# A helical minibinder against an Alteromonadaceae DUF3806 protein

The starting design is a 93-residue minibinder that lays its second and third helices across a mostly helical face of its target, a DUF3806 domain-containing protein from Alteromonadaceae. All structures and outcomes here are computed predictions, and none comes from an experiment.

Target sequence: MTPKELEELMSDCAENAVKTAKDEFDVTLDFSKQSIANVDDLLLSFIDKYHDQALENEAVFTLCNIFGAYTGETMRRFVDNSQWIYDQSNPNAPYVLLGVGENTYAFAGICYERLVNNSETSVQEYFTKALANHQ

Starting design: MSEIVEAAEDAAEELKELAKEAKDADDEEELGEIARELQGIIFELLPLLNDDDGDDFEDDDEREEIEEALKEAIKVFSKVMRKLFKLILRRRR

A model of the two together, with the target as the first chain:
Amino acid sequence: MTPKELEELMSDCAENAVKTAKDEFDVTLDFSKQSIANVDDLLLSFIDKYHDQALENEAVFTLCNIFGAYTGETMRRFVDNSQWIYDQSNPNAPYVLLGVGENTYAFAGICYERLVNNSETSVQEYFTKALANHQ
Amino acid sequence: MSEIVEAAEDAAEELKELAKEAKDADDEEELGEIARELQGIIFELLPLLNDDDGDDFEDDDEREEIEEALKEAIKVFSKVMRKLFKLILRRRR
Repeated sequence: MTPKELEELMSDCAENAVKTAKDEFDVTLDFSKQSIANVDDLLLSFIDKYHDQALENEAVFTLCNIFGAYTGETMRRFVDNSQWIYDQSNPNAPYVLLGVGENTYAFAGICYERLVNNSETSVQEYFTKALANHQ
Repeated sequence: MSEIVEAAEDAAEELKELAKEAKDADDEEELGEIARELQGIIFELLPLLNDDDGDDFEDDDEREEIEEALKEAIKVFSKVMRKLFKLILRRRR
């Protein structure tokens, strides 16, 4: 059973993404499937600006937490029986996964790979494949 | 005093200091450190509220202390993360 406090934490992080994207970029994050493309656009804007510099650890931490939470909360609107899972198995990995049925999804981890390692898998691609498993 | 109550009291004291630091901080590195410490407290306390065991607490006061500490930690964390995100975005303009 997921503690209600973990659910509150993730909801707050997702709302932070929504408010800040609107306030600072005039980007609407409305928890639609289409809005996940806007998450990719926002992440790319940070990568492009810091091309010659590594992103600071604090920026990576922040962006992964809020956009990972947003993407997971968005998926929850289109699937049944989802829950956030607190995972302590690796202290260097994201602590929170979205569980849906027997599957777990690491949305914060995908954001990390985009920001840090310039992964070719977009957040939208990962989200779309994850959602397809439960349609 | 049980170890659960002691953990909650230690967390509450640390949260008071972090909340004070967060109000005065306007530097990305300082806010980032505060955010990481707050997240650490949250994930240290969350397992203590796991209902899977059924008998985790000896009375309602012990559980309530953990819940109060978590609510405060989440509240401060949300404020710090918003402030930090705004600073990161201003650097990106």

The binder's helix 2 runs from target Asn57 and Phe61 to the strand residues Tyr86 and Val96. Helix 3 crosses target Glu5 and Leu9, passes Thr62 and Ile66, and ends in a run of arginines near target Glu24, Lys49 and Tyr50.

## The end of helix 3

Round 1 tests p.Ile88Leu, which underperforms the starting design in silico. Binder Ile88 rests against target Phe46, Ala59 and Thr62, whereas the leucine variant cannot be placed reliably. Leucine is equally large and hydrophobic but branches farther from the backbone, which suggests that shape matters here.

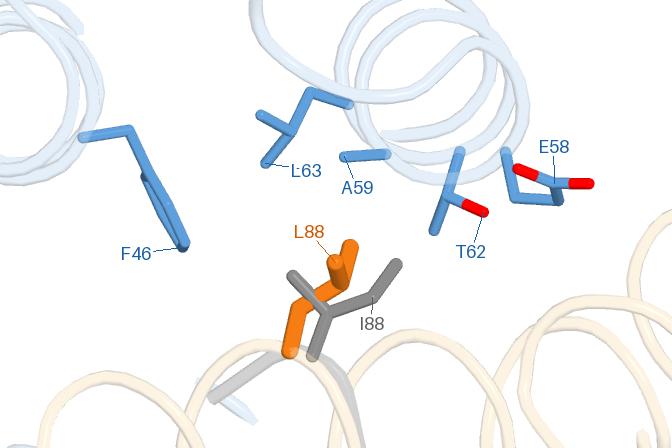
The p.Ile88Leu site near target Phe46, Ala59 and Thr62, with the old side chain gray, the new one orange and target residues blue. The close-ups each come from a single predicted structure, whose polar contacts are dashed; some don't hold up in repeat predictions, and the text doesn't count them.

In round 2, p.Arg92His is predicted to strengthen binding greatly. Binder Arg92 lies against target Lys49 and makes a backbone hydrogen bond to it. Histidine keeps these contacts, nestles against target Phe25, Ser45 and Phe46, and hydrogen-bonds to Ser45. A compact ring probably suits this partly aromatic niche better than a long positive chain beside a lysine. Elsewhere, binder Ala35 reaches target Phe61, Arg90 reaches target Glu24, and the Met81 backbone bonds to target Asn16, although Arg91 stops leaning on target Tyr50. This becomes the best design so far.

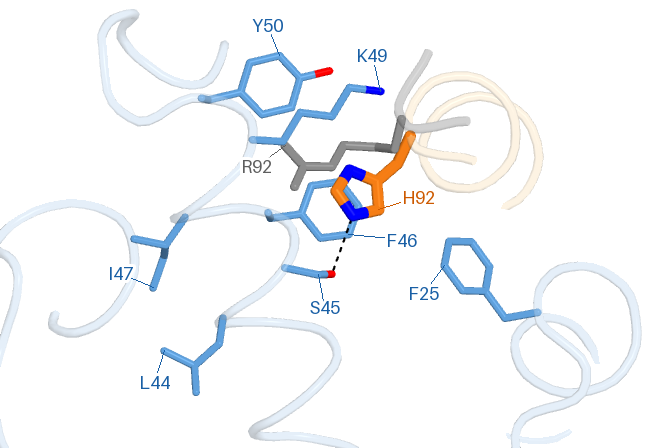
The p.Arg92His site with target Phe25, Ser45, Phe46 and Lys49.

## Helix 2 and the middle of helix 3

Round 3 brings p.Phe43Tyr, which outperforms the best design so far in silico and is carried forward. Binder Phe43 touches target Leu9, Tyr86 and Val96, and tyrosine retains the latter two. The added hydroxyl shows no new partner, so the contacts do not explain the gain.

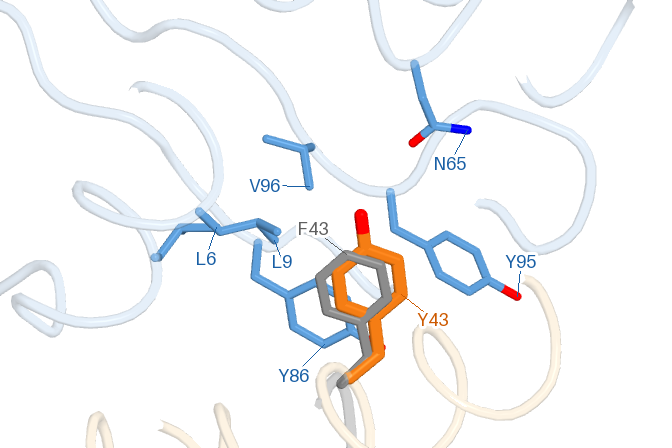
The p.Phe43Tyr site with target Leu9, Tyr86 and Val96.

With p.Glu28Lys, round 4 is predicted to weaken binding sharply. Binder Glu28 only grazes target Glu58, while lysine lies against it and forms a salt bridge with target Glu56. That looks attractive locally, but binder Leu84 leaves target Thr62, and Arg91 and Arg93 lose hydrogen bonds to target Tyr50 and the Glu24 backbone. The new charge pair may come at the cost of seating helix 3.

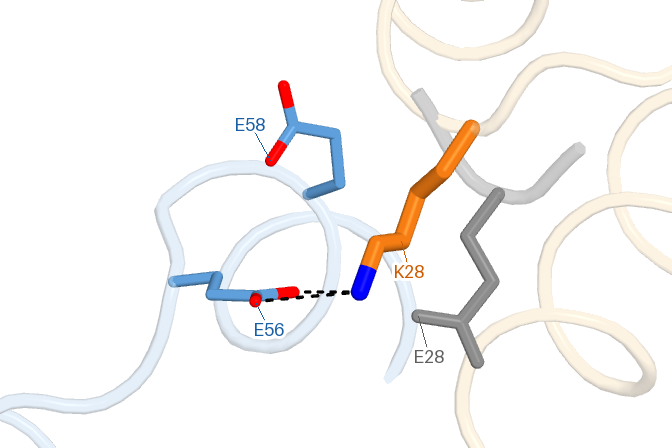
The p.Glu28Lys site with target Glu56 and Glu58.

Round 5, p.Ser78Ala, underperforms badly in silico. Binder Ser78 hydrogen-bonds to target Asp12, which alanine, lacking a hydroxyl, merely brushes. A new contact between binder Arg82 and target Lys19 apparently cannot make up for leaving that carboxylate without its partner.

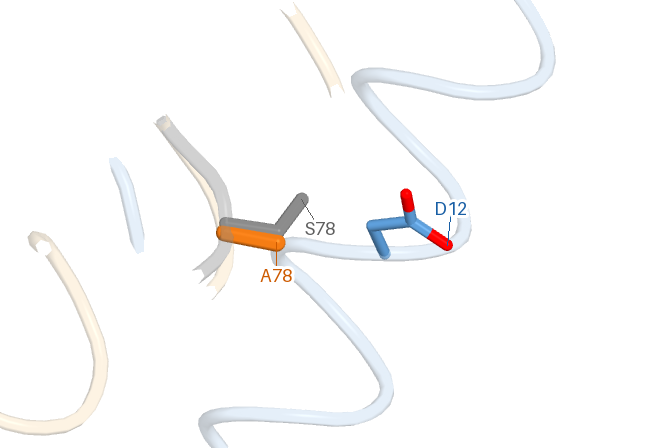
The p.Ser78Ala site with target Asp12.

Predicted binding is essentially unchanged by p.Arg36Met in round 6. Binder Arg36 hydrogen-bonds to the backbone of target Asn57 and lies along target Phe61. Methionine gives up the bond but touches target Asn57, Glu58 and Phe61, plausibly an even trade. Arginine stays.

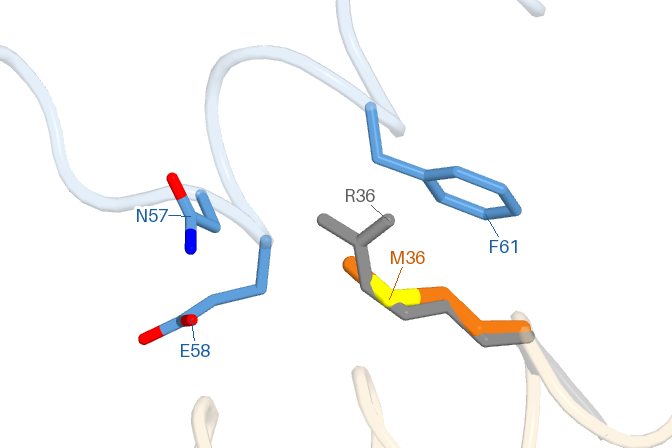
The p.Arg36Met site with target Asn57, Glu58 and Phe61.

## Around target Phe61 and Thr62

Round 7 introduces p.Ile88Met, and the variant heavily underperforms the best design so far in silico. No dependable complex emerges to replace the fit of isoleucine against target Phe46, Ala59 and Thr62. As with leucine, hydrophobicity alone seems insufficient.

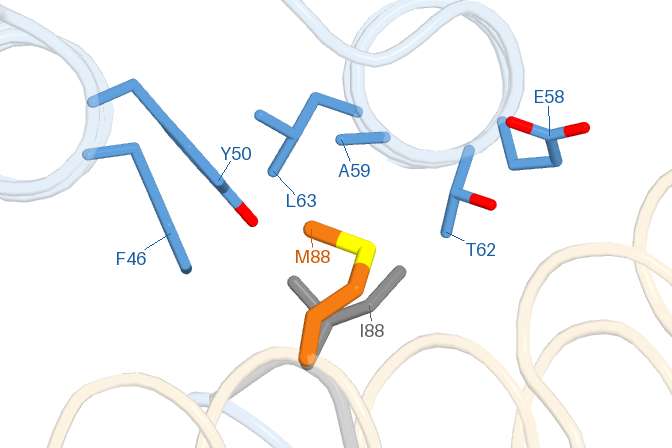
The p.Ile88Met site with target Phe46, Ala59 and Thr62.

In round 8, p.Met81Gln is predicted to weaken binding severely. The side chain of binder Met81 sits among target Phe61, Thr62 and Ile66, while the glutamine variant has no trustworthy placement. Glutamine is similar in length, but burying its polar amide among largely nonpolar neighbours is likely to be costly.

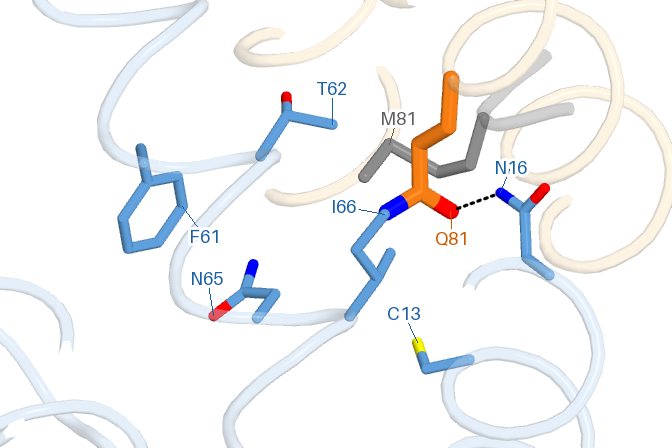
The p.Met81Gln site with target Asn16, Phe61, Thr62 and Ile66.

The round 9 substitution, p.Phe85Ile, underperforms by a wide margin in silico. Binder Phe85 spans target Asn16, Thr20, Thr62, Ile66 and Phe67, and isoleucine no longer reaches Asn16 or Phe67. Its neighbours shift too: new contacts form with target Lys19, Lys49 and Tyr50, but binder Ser78 loses its bond to target Asp12, Met81 leaves target Ile66, and Ile88 leaves target Thr62. The large ring probably both fills this site and positions the helix.

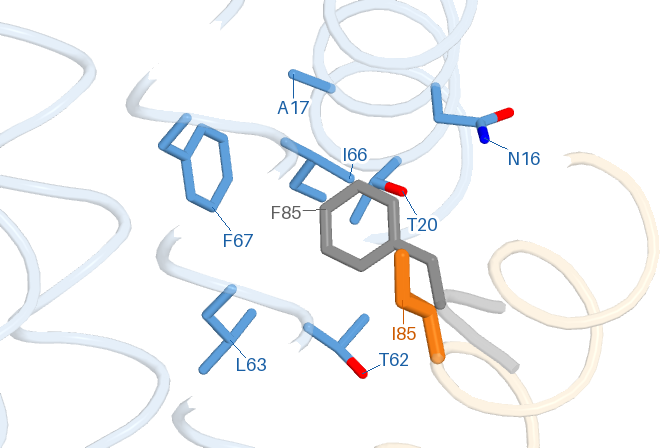
The p.Phe85Ile site with target Asn16, Thr20, Thr62, Ile66 and Phe67.

For p.Gln39Asn in round 10, the prediction is much weaker binding. Binder Gln39 lies on target Phe61 and hydrogen-bonds to target Asn65, but the variant's position is uncertain. Asparagine carries the same amide on a chain one carbon shorter, so reach is the likely problem.

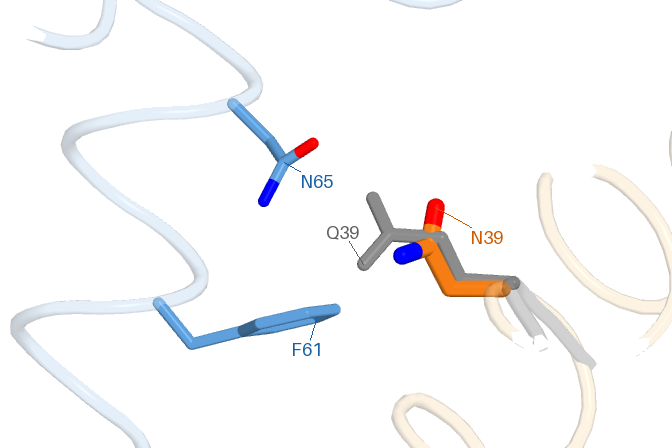
The p.Gln39Asn variant laid onto the earlier design's pose, with target Phe61 and Asn65.

Round 11 tries p.Ile88Arg, which greatly underperforms in silico and yields no reliable arrangement. A long, charged side chain presumably fits poorly where isoleucine meets target Phe46, Ala59 and Thr62. Together with leucine and methionine, this points to a need for isoleucine's particular shape.

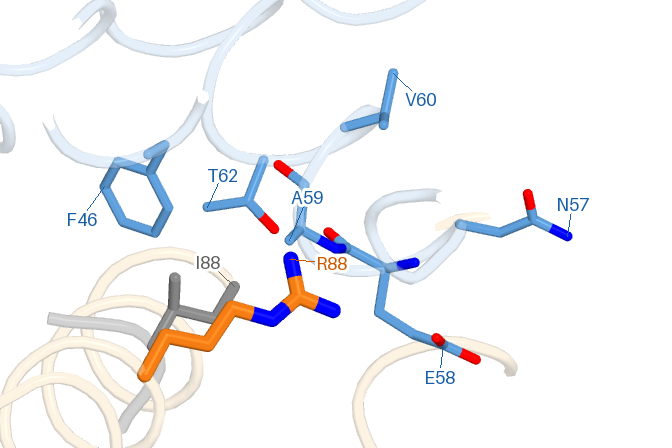
The p.Ile88Arg variant laid onto the earlier design's pose, with target Phe46, Ala59 and Thr62.

## The two ends of the interface

In round 12, p.Arg90Lys is predicted to weaken binding. Binder Arg90 touches target Glu24 and forms a salt bridge with it. Lysine keeps the touch but not the bridge, and binder Arg93 loses its own bridge to Glu24. Arginine's broad guanidinium group may engage the carboxylate in a way that lysine's amine cannot, despite the equal charge.

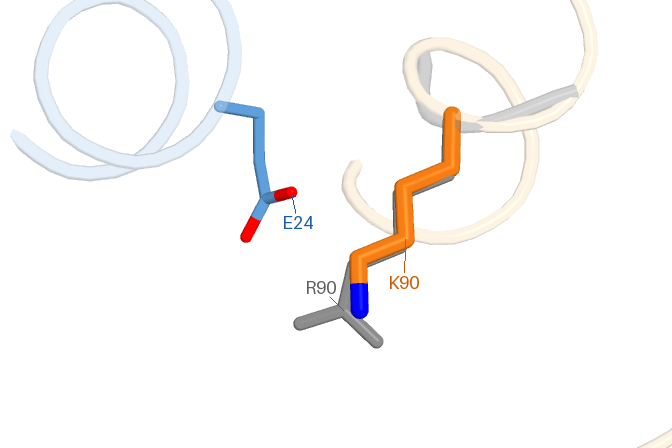
The p.Arg90Lys site with target Glu24.

Round 13 makes p.Pro47Gly, which outperforms the best design so far in silico and takes its place. Binder Pro47 rests on target Tyr86, whereas glycine only skims target Tyr86 and Gln88. The new contacts lie elsewhere: binder Leu46 meets target Tyr86, Asn50 hydrogen-bonds to target Gln88, and Arg36 settles against target Asn57, though Ile42 leaves target Leu9. Removing the rigid proline ring may let helix 2 seat itself better.

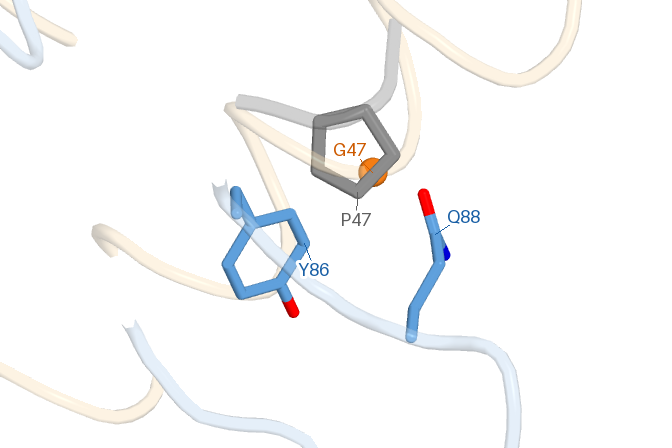
The p.Pro47Gly site with target Tyr86 and Gln88.

## Along the length of helix 3

With p.Leu84Tyr, round 14 underperforms markedly in silico. Binder Leu84 sits against target Thr62, and with tyrosine the binder finds no convincing position. The larger ring may crowd the point where the helices meet.

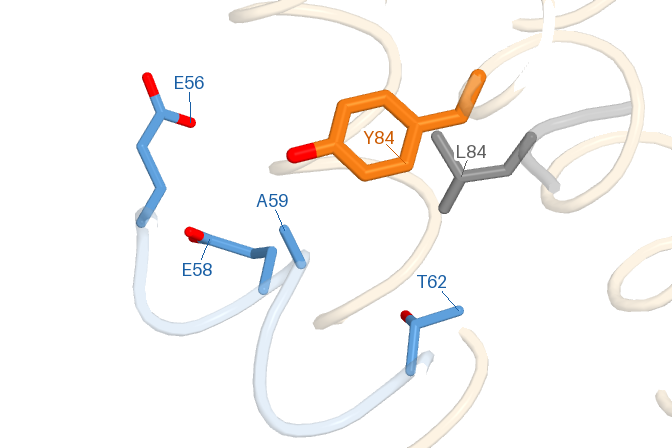
The p.Leu84Tyr site with target Glu58, Ala59 and Thr62.

Round 15 tests p.Leu84Phe, predicted to weaken binding substantially. Again, no credible complex replaces the leucine contact with target Thr62. Phenylalanine lacks tyrosine's hydroxyl, so aromatic bulk is the likelier cause in both cases.

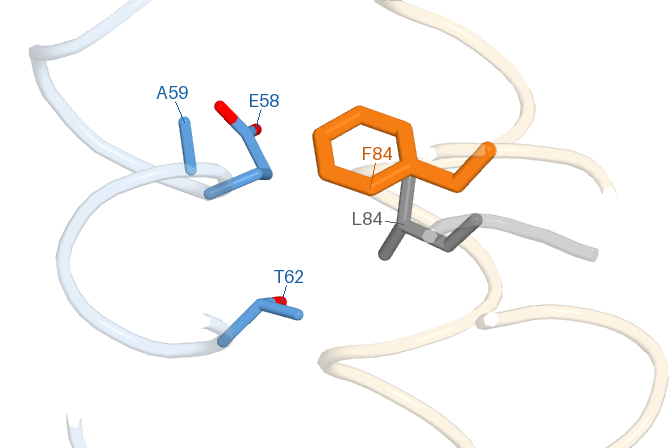
The p.Leu84Phe site with target Glu58, Ala59 and Thr62.

Round 16 repeats p.Met81Gln, now with Gly47 in the binder, and it strongly underperforms in silico. Replacing the methionine that touches target Phe61, Thr62 and Ile66 again leaves the placement unresolved, consistent with a need for a nonpolar side chain.

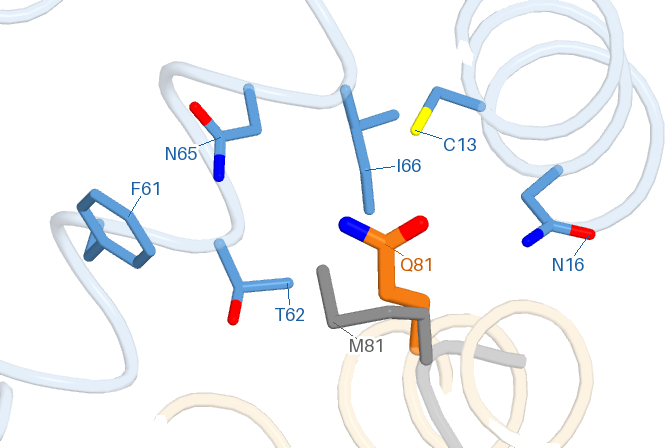
The p.Met81Gln site in the Gly47 design, with target Phe61, Thr62 and Ile66.

When p.Ser78Ala returns in round 17, predicted binding is far weaker. The serine's hydrogen bond to target Asp12 disappears, and alanine holds no consistent contact. Binder Ile42 regains target Leu9, but Leu46, Asn50 and Met81 lose their links to target Tyr86, Gln88 and Asn16, respectively. This small hydroxyl may help keep the wider interface aligned.

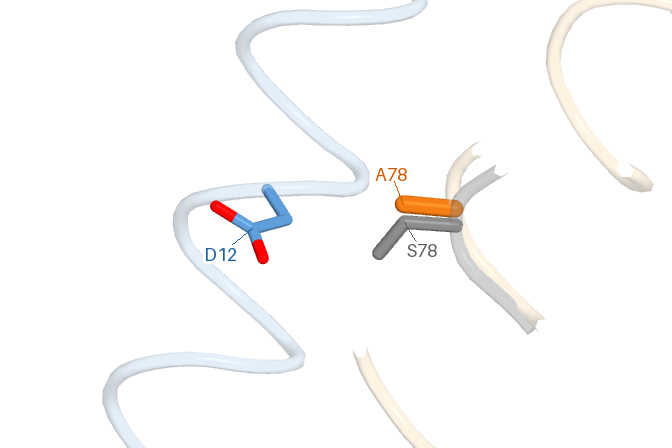
The p.Ser78Ala site in the Gly47 design, with target Asp12.

Round 18 revisits p.Ile88Met, which underperforms severely in silico. Without isoleucine against target Phe46, Ala59 and Thr62, the modelled complex is once more unreliable. The change in helix 2 does not appear to relax this site's demands.

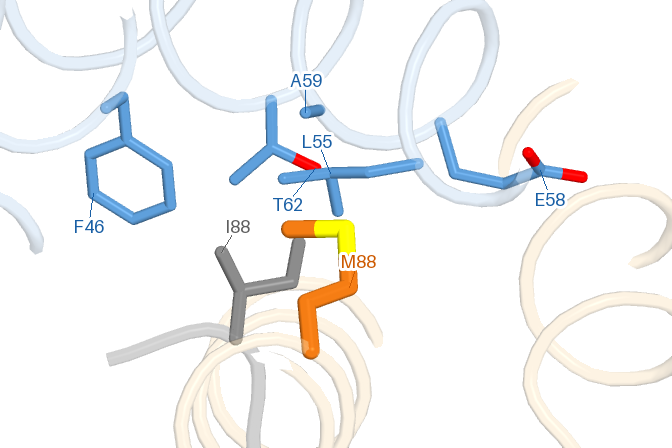
The p.Ile88Met site in the Gly47 design, with target Phe46, Ala59 and Thr62.

In round 19, p.Leu70Val is predicted to weaken binding considerably. Leucine and valine both touch target Glu5, so the local contact explains little. Binder Arg82 gains target Lys19, but Tyr43 loses its backbone hydrogen bond to target Tyr86, Leu49 leaves target Pro3, and Asn50 loses its bond to target Gln88. Valine, shorter and less suited to helices, may disturb how helix 3 supports helix 2.

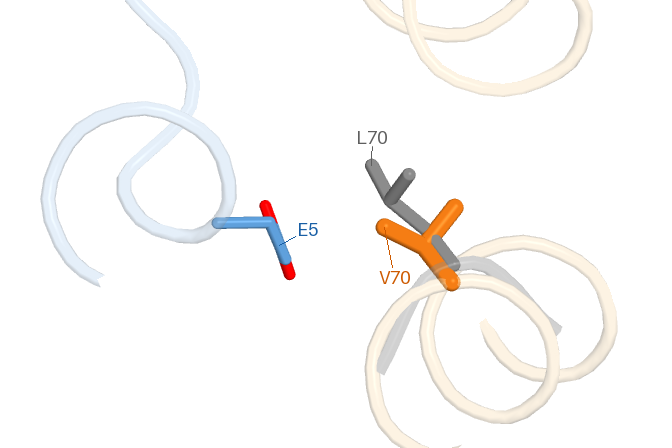
The p.Leu70Val site with target Glu5.

## The whole interface

The best design overall comes from round 13 and carries p.Phe43Tyr + p.Pro47Gly + p.Arg92His. It far outperforms the starting design in silico, and its interface is predicted with confidence.

Final design: MSEIVEAAEDAAEELKELAKEAKDADDEEELGEIARELQGIIYELLGLLNDDDGDDFEDDDEREEIEEALKEAIKVFSKVMRKLFKLILRRHR

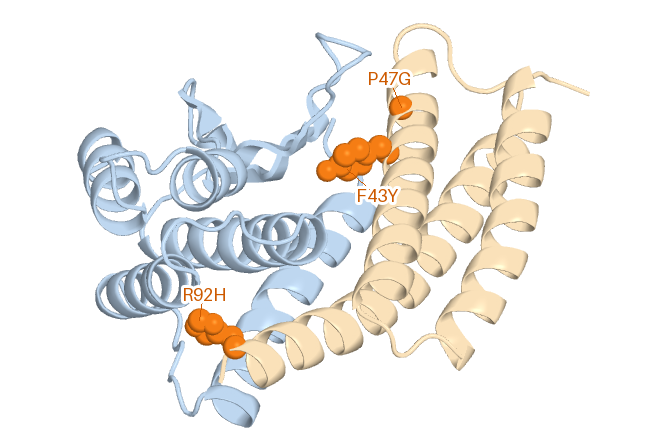
The final complex, with the target pale blue, the binder pale orange and the side chains that differ from the start as orange spheres.

The predictions favor a closely fitted hydrophobic stripe on binder helix 3: Met81 against target Phe61 and Ile66, Leu84 against target Thr62, Phe85 reaching target Phe67, and Ile88 against target Phe46 and Ala59. Around it they favor polar groups with the proper reach: binder Gln39 for target Asn65, Ser78 for target Asp12, Arg90 for target Glu24, and His92 for the niche at target Phe25 and Ser45. Near target Tyr86, they prefer tyrosine at binder position 43 and glycine at 47, while position 36 accepts arginine or methionine.

They disfavor a polar amide at binder position 81, aromatic bulk at 84, any tested replacement for Ile88, and smaller side chains at 39, 70, 78 or 85. They also disfavor lysine at 90, and at 28, where a new salt bridge comes with lost contacts elsewhere.